Designing a minibinder for an OmpH family protein

The target is an OmpH family outer membrane protein from Myxococcia: MSRRLTTAFVLALTAGVVVPPQAGAAAPAKLERVAVVQIQRVLLETKEGKKARKDLEKTFARNKARLDAKRSELEKKIRDLQRKAPMLSEAKLAERQQALMREQADLEQLAMSLQQEIADKEALLTEKIYRKAAKIVEQIALEEKLQIVFVRGEMTVLYADPRLDITNRVILAYDKKHR

The starting design is a 67-residue minibinder: MRRRTEEEWEELIDELAEKVEDGDPYEAFMEAYELILELFASGFPPSSRLGRAAQRVKRRALRRAFR

In silico complex, binder last:
């Protein structure tokens, strides 16, 4: 008990001078083979992550252009009706105004739908890339015999030695596998 | 190459919030998207005060872009 504690304590405090890895008693598994990963850097720094951002940007621009075109069409109809209103019967004017009110409501519904499409696409692209990154982390863990890998930046990881951070390896492996 | 302080992050978030109101909300949305990831990479996850603030800016940018 005491010999194990002394050796383990020294090993934990003197990384790079881990000497001697004394005879391990039937102690709990050593947590010397752990890693942390900043999984969000996969979205920032991989080729697929950068492509996903560009795809989101393109979809956003397309949806906004579609909405702006519909708004411009409606604005023209409103101006046209204002110009023709003195020439219309009250019944025809009311009918035309009612139709434009319906078009305005449809346009508002379209705007909400196009906005939701952007939010949904962002979530889908993010989930897809994180799932792929998680598989690569698992592969690295098997190769390095890592006992556990934490996502850094969670409330449960207040500190990790930079030598435990495998993020750059994950990014490189991601780009090699997911061209 | 110096890491940003919390105050520097707050300034970036505030500048982006102003861009949502006074600039191009499409550009502000894309910048907020990246800022949230950079905050997370710097130790400020989405659940943190700074992360929540940046997410609010992104959501407002999205709403204003389609208003």
């Amino acid at each position: 008990m005491s010999r194990r504690l002394t050796t383990a304590f020294v090993l934990a405090l003197t990384a790079g001078v881990v000497v001697p890895p004394q005879a391990g008693a039937a102690a709990p598994a050593k947590l010397e083979r752990v890693a942390v990963v900043q999984i969000q850097r996969v979205l920032l720094e991989t080729k697929e992550g950068k492509k996903a951002r560009k795809d989101l940007e393109k979809t956003f621009a397309r949806n906004k252009a579609r909405l702006d075109a519909k708004r411009s069409e409606l604005e023209k109809k409103i101006r046209d009706l204002q110009r023709k209103a003195p020439m219309l019967s009250e019944a025809k004017l009311a009918e035309r105004q009612q139709a434009l009110m319906r078009e305005q409501a449809d346009l508002e519904q379209l705007a909400m739908s196009l906005q939701q499409e952007i939010a949904d696409k962002e979530a889908l692209l993010t989930e897809k890339i994180y799932r792929k990154a998680a598989k690569i982390v698992e592969q690295i863990a098997l190769e390095e015999k890592l006992q556990i890998v934490f996502v850094r930046g969670e409330m449960t990881v207040l500190y990790a030695d930079p030598r435990l951070d495998i993020t750059n390896r994950v990014i490189l492996a991601y780009d090699k596998k997911h061209r | 190459m110096r890491r940003r302080t919390e105050e520097e992050w707050e300034e970036l978030i505030d500048e982006l919030a102003e861009k949502v109101e006074d600039g191009d909300p499409y550009e502000a949305f894309m910048e907020a998207y990246e800022l949230i990831l950079e905050l997370f990479a710097s130790g400020f996850p989405p659940s943190s005060r700074l992360g929540r603030a940046a997410q609010r800016v992104k959501r407002r940018a999205l709403r204003r872009a389609f208003r």

The site is mostly helical. It includes the target's Q40, L43 and L44, a stretch from R53 to R71, another from A111 to Y130, and the loop around G153. The binder meets it mainly with its second and third helices. All structures are predicted, and every effect comes from comparing modelled interfaces, not from measurement.

What does A41R+R63H do to the starting design? It ranks far worse. The binder's A41 originally rests against the target's Q40, while its R63 only grazes the target's Q115. The variant cannot be placed reliably, so its contacts are unknown. A long, charged arginine may fit poorly at 41, but this trial cannot separate the two mutations.

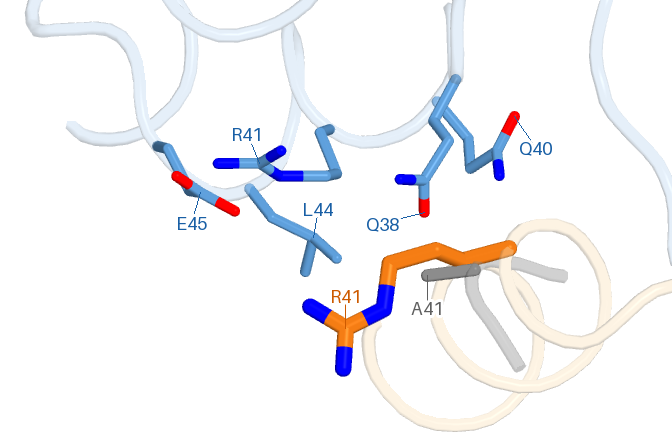
A41R near the target's Q38, Q40 and L44, with the old side chain in gray, the new one in orange and target residues in blue. Here and below, any dashes link polar atoms that lie close in one sampled model; a bond that most other predictions lack is treated as absent in the text.

How does Y26F, in the binder's second helix, compare with the start? It is predicted to boost binding. The tyrosine lies against the target's E57 and F60 and hydrogen-bonds to the E57 backbone. Phenylalanine gives up that bond, keeps the packing and also reaches the target's L56, suggesting that this greasy patch suits a fully nonpolar ring. Elsewhere, a little packing is lost and the binder's Y33 gains a hydrogen bond to the target's T126. Y26F is carried forward.

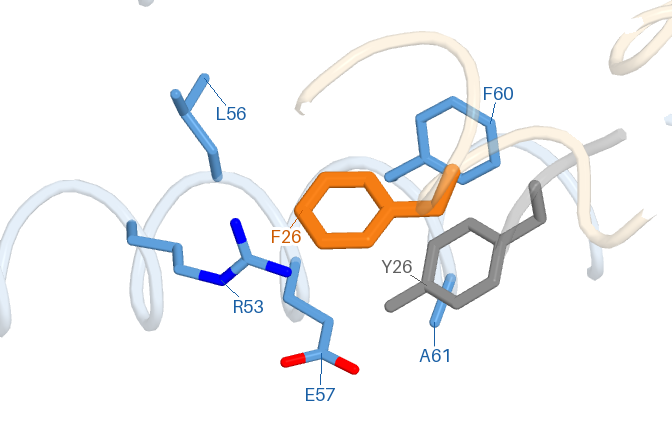
Y26F beside the target's L56, E57 and F60.

What happens when L37M is added? The predicted effect is negative. The binder's L37 sits against the target's Q40, L43 and L44, whereas methionine makes no lasting contact. Both are hydrophobic, so shape probably matters: a branched side chain may settle here better than a long, flexible one. Leucine stays.

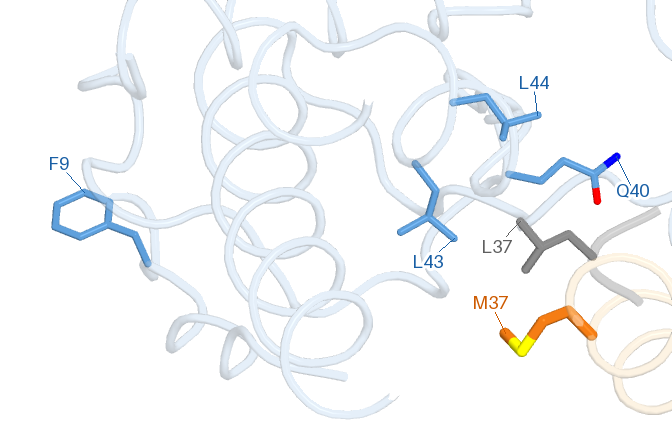
L37M near the target's Q40, L43 and L44.

How does F40M+A65F fare? It ranks worse than the best design so far. The binder's F40 only brushes the target's G153, and methionine holds no stable contact. In the third helix, the binder's A65 touches the target's F60 and hydrogen-bonds through its backbone to K64. Phenylalanine packs against both but loses that bond, and the binder's F66 loses touch with F60. The new ring may crowd its neighbour, though either mutation could be responsible.

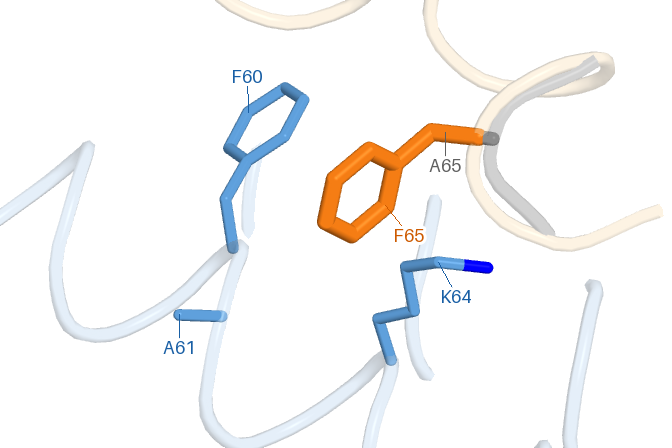
A65F beside the target's F60 and K64.

What is the effect of L37K+F66L? The variant is predicted to bind far more weakly, and no dependable arrangement of the complex emerges. Lysine brings a charge to a position facing the target's L43 and L44. Leucine replaces the binder's F66 ring, which nestles among the target's F60, N63, K64, L67, L114, Q115 and I118. Either the charge or the smaller side chain could plausibly explain the result.

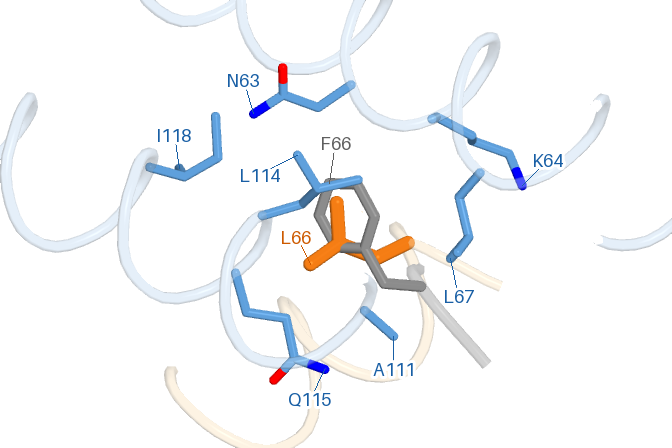
F66L, laid onto the earlier design's pose, among the target's N63, L67, L114 and I118.

Where does G43Y+F66S rank? It ranks far worse, with no trustworthy pose. The binder's G43 is a loop residue that just skims the target's G153, and tyrosine adds bulk there while limiting backbone freedom. Small, polar serine would leave the pocket around the binder's position 66 largely empty. That is a likely cost, but neither mutation is tested alone.

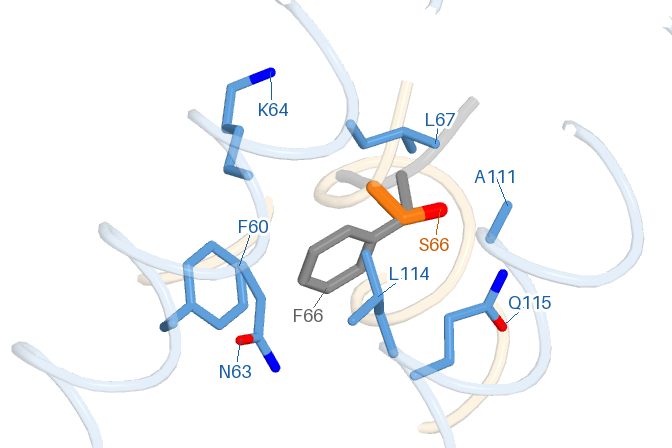
F66S, laid onto the earlier design's pose, near the target's F60, L67 and L114.

What does M30L do in the second helix? Its predicted effect is positive. In the best design so far, the binder's M30 leans only on the target's R53, while leucine touches E57 as well. Both target residues are charged, but their carbon stems offer a nonpolar surface that compact, helix-friendly leucine seems to cover better. M30L is kept alongside Y26F.

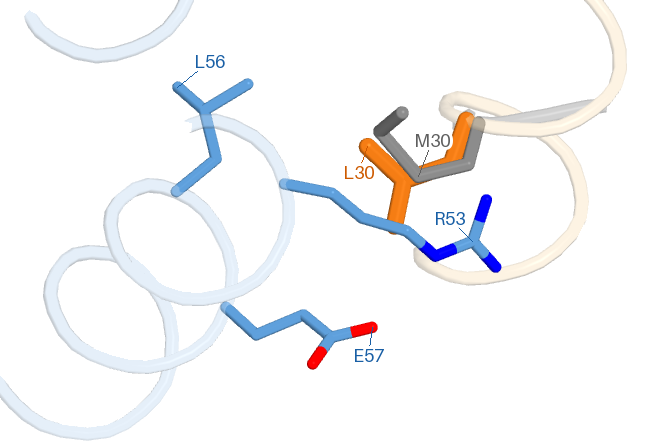
M30L beside the target's R53, L56 and E57.

How does E34V+A41E compare? The pair is predicted to diminish binding. The binder's E34 touches the target's L44 and forms a salt bridge with R53, and valine keeps only the L44 contact. The binder's E27 and L30 also lose their hold on R53. At binder position 41, glutamate, like alanine, hardly reaches the target's R152 and G153. Losing the grip on R53 is a plausible cause, although A41E may contribute.

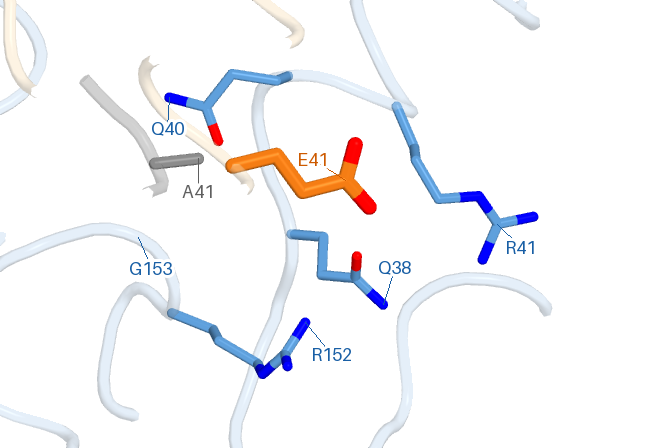
A41E near the target's Q38, R152 and G153.

What about A41P? This mutation ranks worse. Proline presses against the target's Q40 and G153, which alanine only grazes. However, the binder shifts, its Y33 leaving the target's L44 and its F40 leaving G153. Proline lacks a backbone NH and may distort this end of the second helix, so a closer local contact need not improve the whole interface.

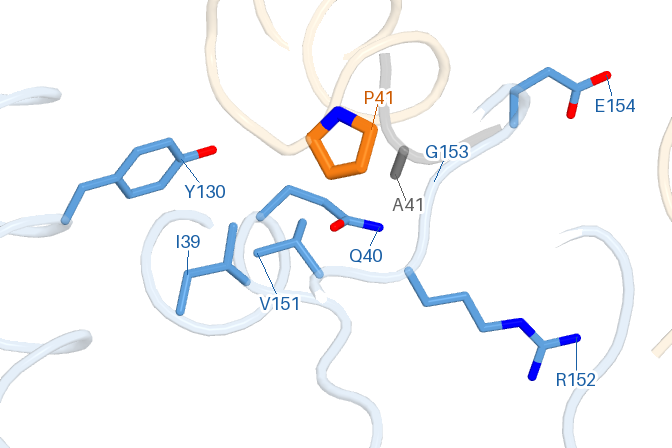
A41P near the target's Q40 and G153, with the old binder laid onto the new pose.

How does E34M affect the design? It ranks far worse. Methionine still touches the target's L44 but cannot form glutamate's salt bridge with R53, and the binder's Y33 also slips off L44. Together with the valine variant, this suggests that binder position 34 needs its negative charge and that hydrophobic contact is no substitute.

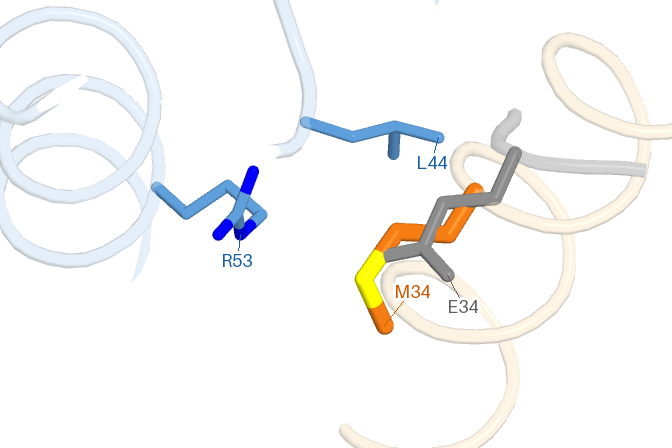
E34M beside the target's L44 and R53.

What comes of F40H+R63Y? The ranking is essentially unchanged. At binder position 40, histidine trades phenylalanine's contact with the target's G153 for packing against Q40 and a hydrogen bond to E154. At binder position 63, tyrosine only brushes the target's Q115, where arginine rests more firmly. The binder's E27 and L30 also let go of the target's R53. Gains and losses may cancel, and the pair is not kept.

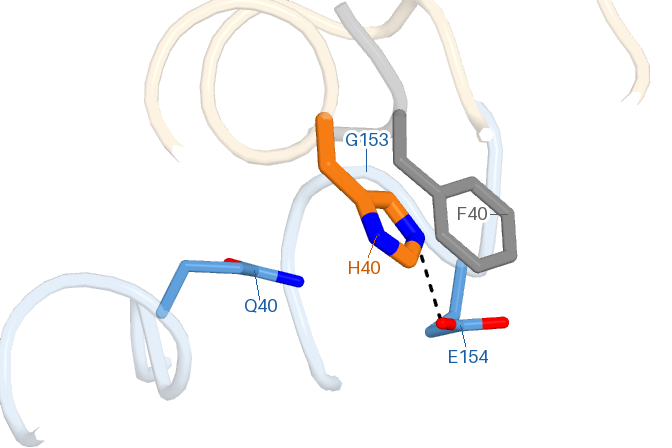
F40H near the target's Q40, G153 and E154.

What follows from Y33T? The variant is predicted to bind more weakly. The binder's Y33 spans the target's L44 and E122 and hydrogen-bonds to T126. Threonine touches and hydrogen-bonds to E122 alone. The binder shifts, gaining contacts with the target's E154 but losing the salt bridge from its own E27 to the target's R53. Tyrosine's reach appears to help hold the helix in position.

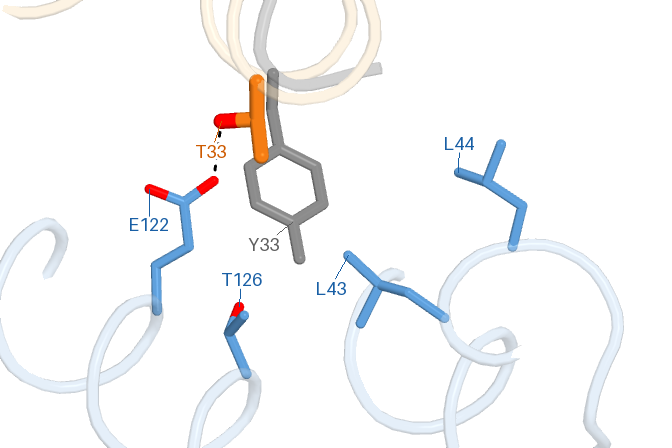
Y33T near the target's L44, E122 and T126.

How does F66Y fare in the third helix? It ranks about level with the best design so far. Tyrosine keeps most of phenylalanine's packing and the backbone hydrogen bond to the target's R71. It loses contact with the target's K64 and adds a hydrogen bond to N63. The pocket seems to accept either ring, with no net benefit from the hydroxyl, so phenylalanine stays.

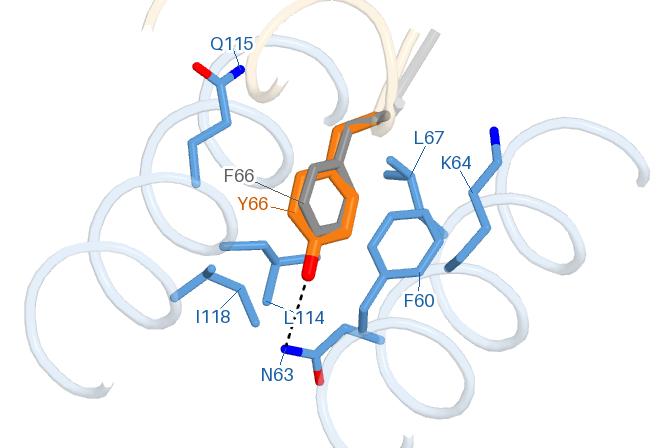
F66Y among the target's F60, N63, L67, L114 and I118.

What is the result of A65N? The predicted effect is strongly negative, and the binder's placement becomes uncertain. The binder's A65 presents just a methyl group to the target's F60. Asparagine is larger, polar and less suited to a helix. Since the variant with phenylalanine here also ranks worse, the position probably favors a small nonpolar side chain.

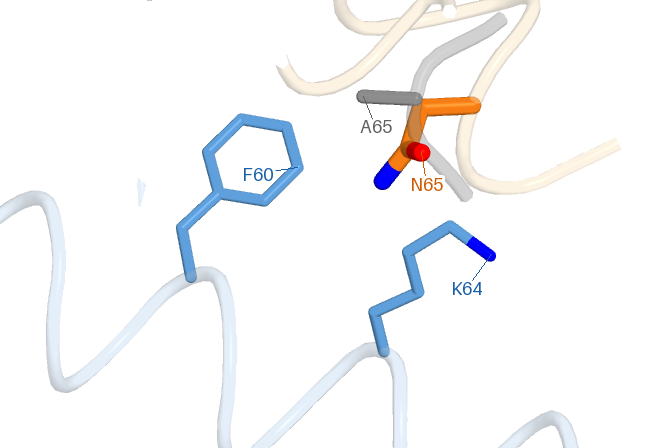
A65N beside the target's F60 and K64.

What does F29Y+F40V do? The pair ranks better. Tyrosine at binder position 29 keeps phenylalanine's contact with the target's I118 and adds a hydrogen bond to E122. Valine at binder position 40 still meets the target's G153 and now touches Q40 too. The binder's F26 and L30 also reach the target's I118 and L56, respectively, though its Y33 leaves L44. The new bond or the snugger packing could explain the gain, so neither mutation can be credited alone. Both are carried forward.

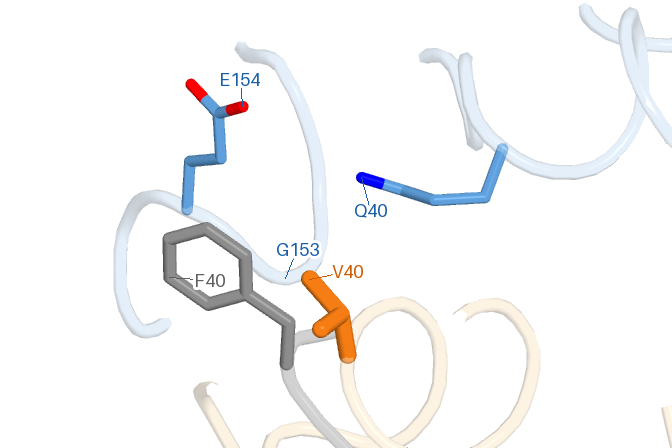
F40V near the target's Q40, G153 and E154.

How does V40I compare with this design? It makes no real difference to the ranking. Isoleucine at binder position 40 keeps valine's contact with the target's Q40 but loses G153. The extra carbon apparently adds nothing useful, and valine is retained.

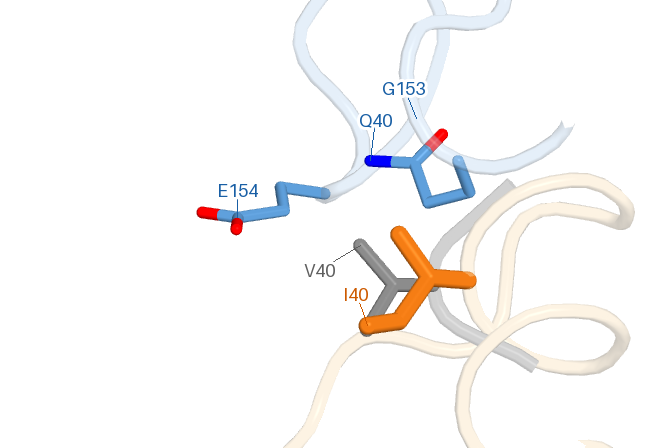
V40I near the target's Q40, G153 and E154.

What happens with L37I? Predicted binding stays about the same. Isoleucine lies against the target's Q40, L43 and L44, just as leucine does. The binder's R3 and A41 gain contacts with the target's E154, while its V40 loses Q40 and G153. Given the methionine result, this supports a preference for a branched hydrophobic side chain. Leucine remains.

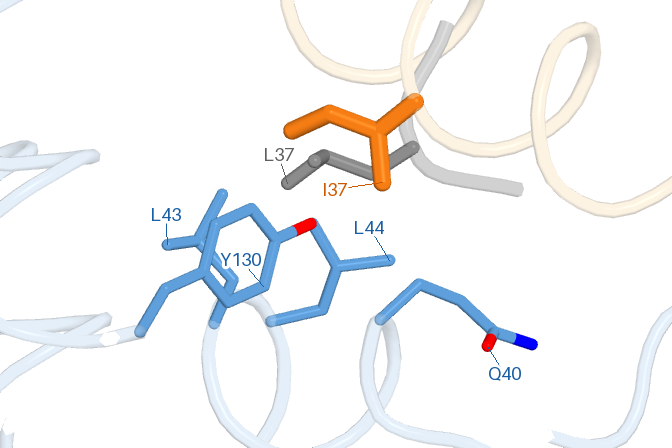
L37I beside the target's Q40, L43 and L44.

Where does F26Y+L62Y rank? It ranks far worse, and the complex cannot be modelled with confidence. F26Y restores a hydroxyl to the binder ring lying against the target's L56, E57, F60 and I118. L62Y puts a bulky ring where the binder's leucine meets the target's Q115 and I118. Tyrosine at 26 is already disfavored but allows a defined pose in the starting design, so crowding at 62 may add to the damage.

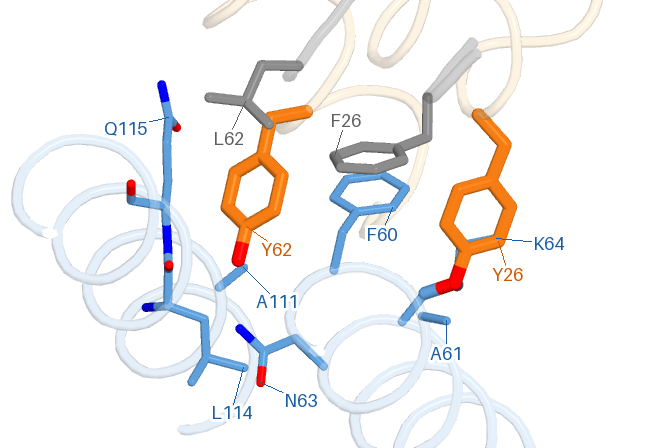
F26Y+L62Y near the target's F60, L114 and Q115.

The best design overall carries Y26F+F29Y+M30L+F40V. It ranks far better than the start, and its interface is predicted with confidence: MRRRTEEEWEELIDELAEKVEDGDPFEAYLEAYELILELVASGFPPSSRLGRAAQRVKRRALRRAFR

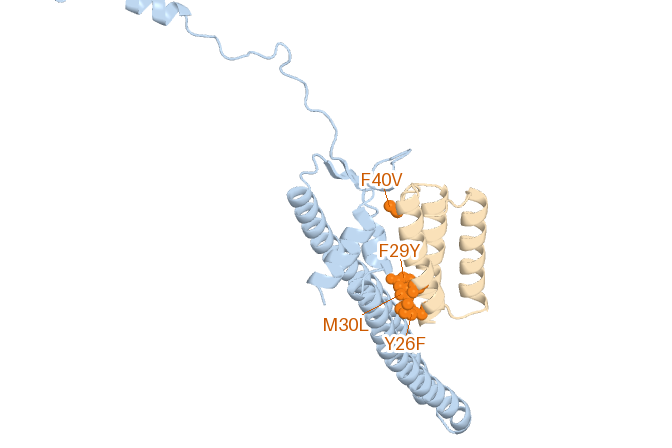
The whole final complex, with the target in pale blue, the binder in pale orange and side chains that differ from the start as orange spheres.

The predictions favor a binder that covers the target's hydrophobic patches with well-fitted side chains. At binder position 26, that means phenylalanine against the target's L56, F60 and I118, with leucine at 30 along the target's R53, L56 and E57. Binder position 37 suits leucine or isoleucine against the target's L43 and L44, and 66 suits phenylalanine or tyrosine in the pocket lined by the target's F60, L67, L114 and I118. The best design also keeps leucine at 62 and alanine at 65.

Among polar contacts, the predictions favor the binder's E34 paired with the target's R53, and its Y33 reaching the target's T126. The binder's K58 and Y29 both engage the target's E122, though neither is tested alone, and binder position 40 appears fairly tolerant. The predictions argue against removing the charge at binder position 34, shortening 33, or placing methionine at 37, proline at 41 or asparagine at 65. Paired mutations also suggest, less firmly, avoiding a charge at 37 or 41, bulk at 62 or 65, and loss of the ring at 66.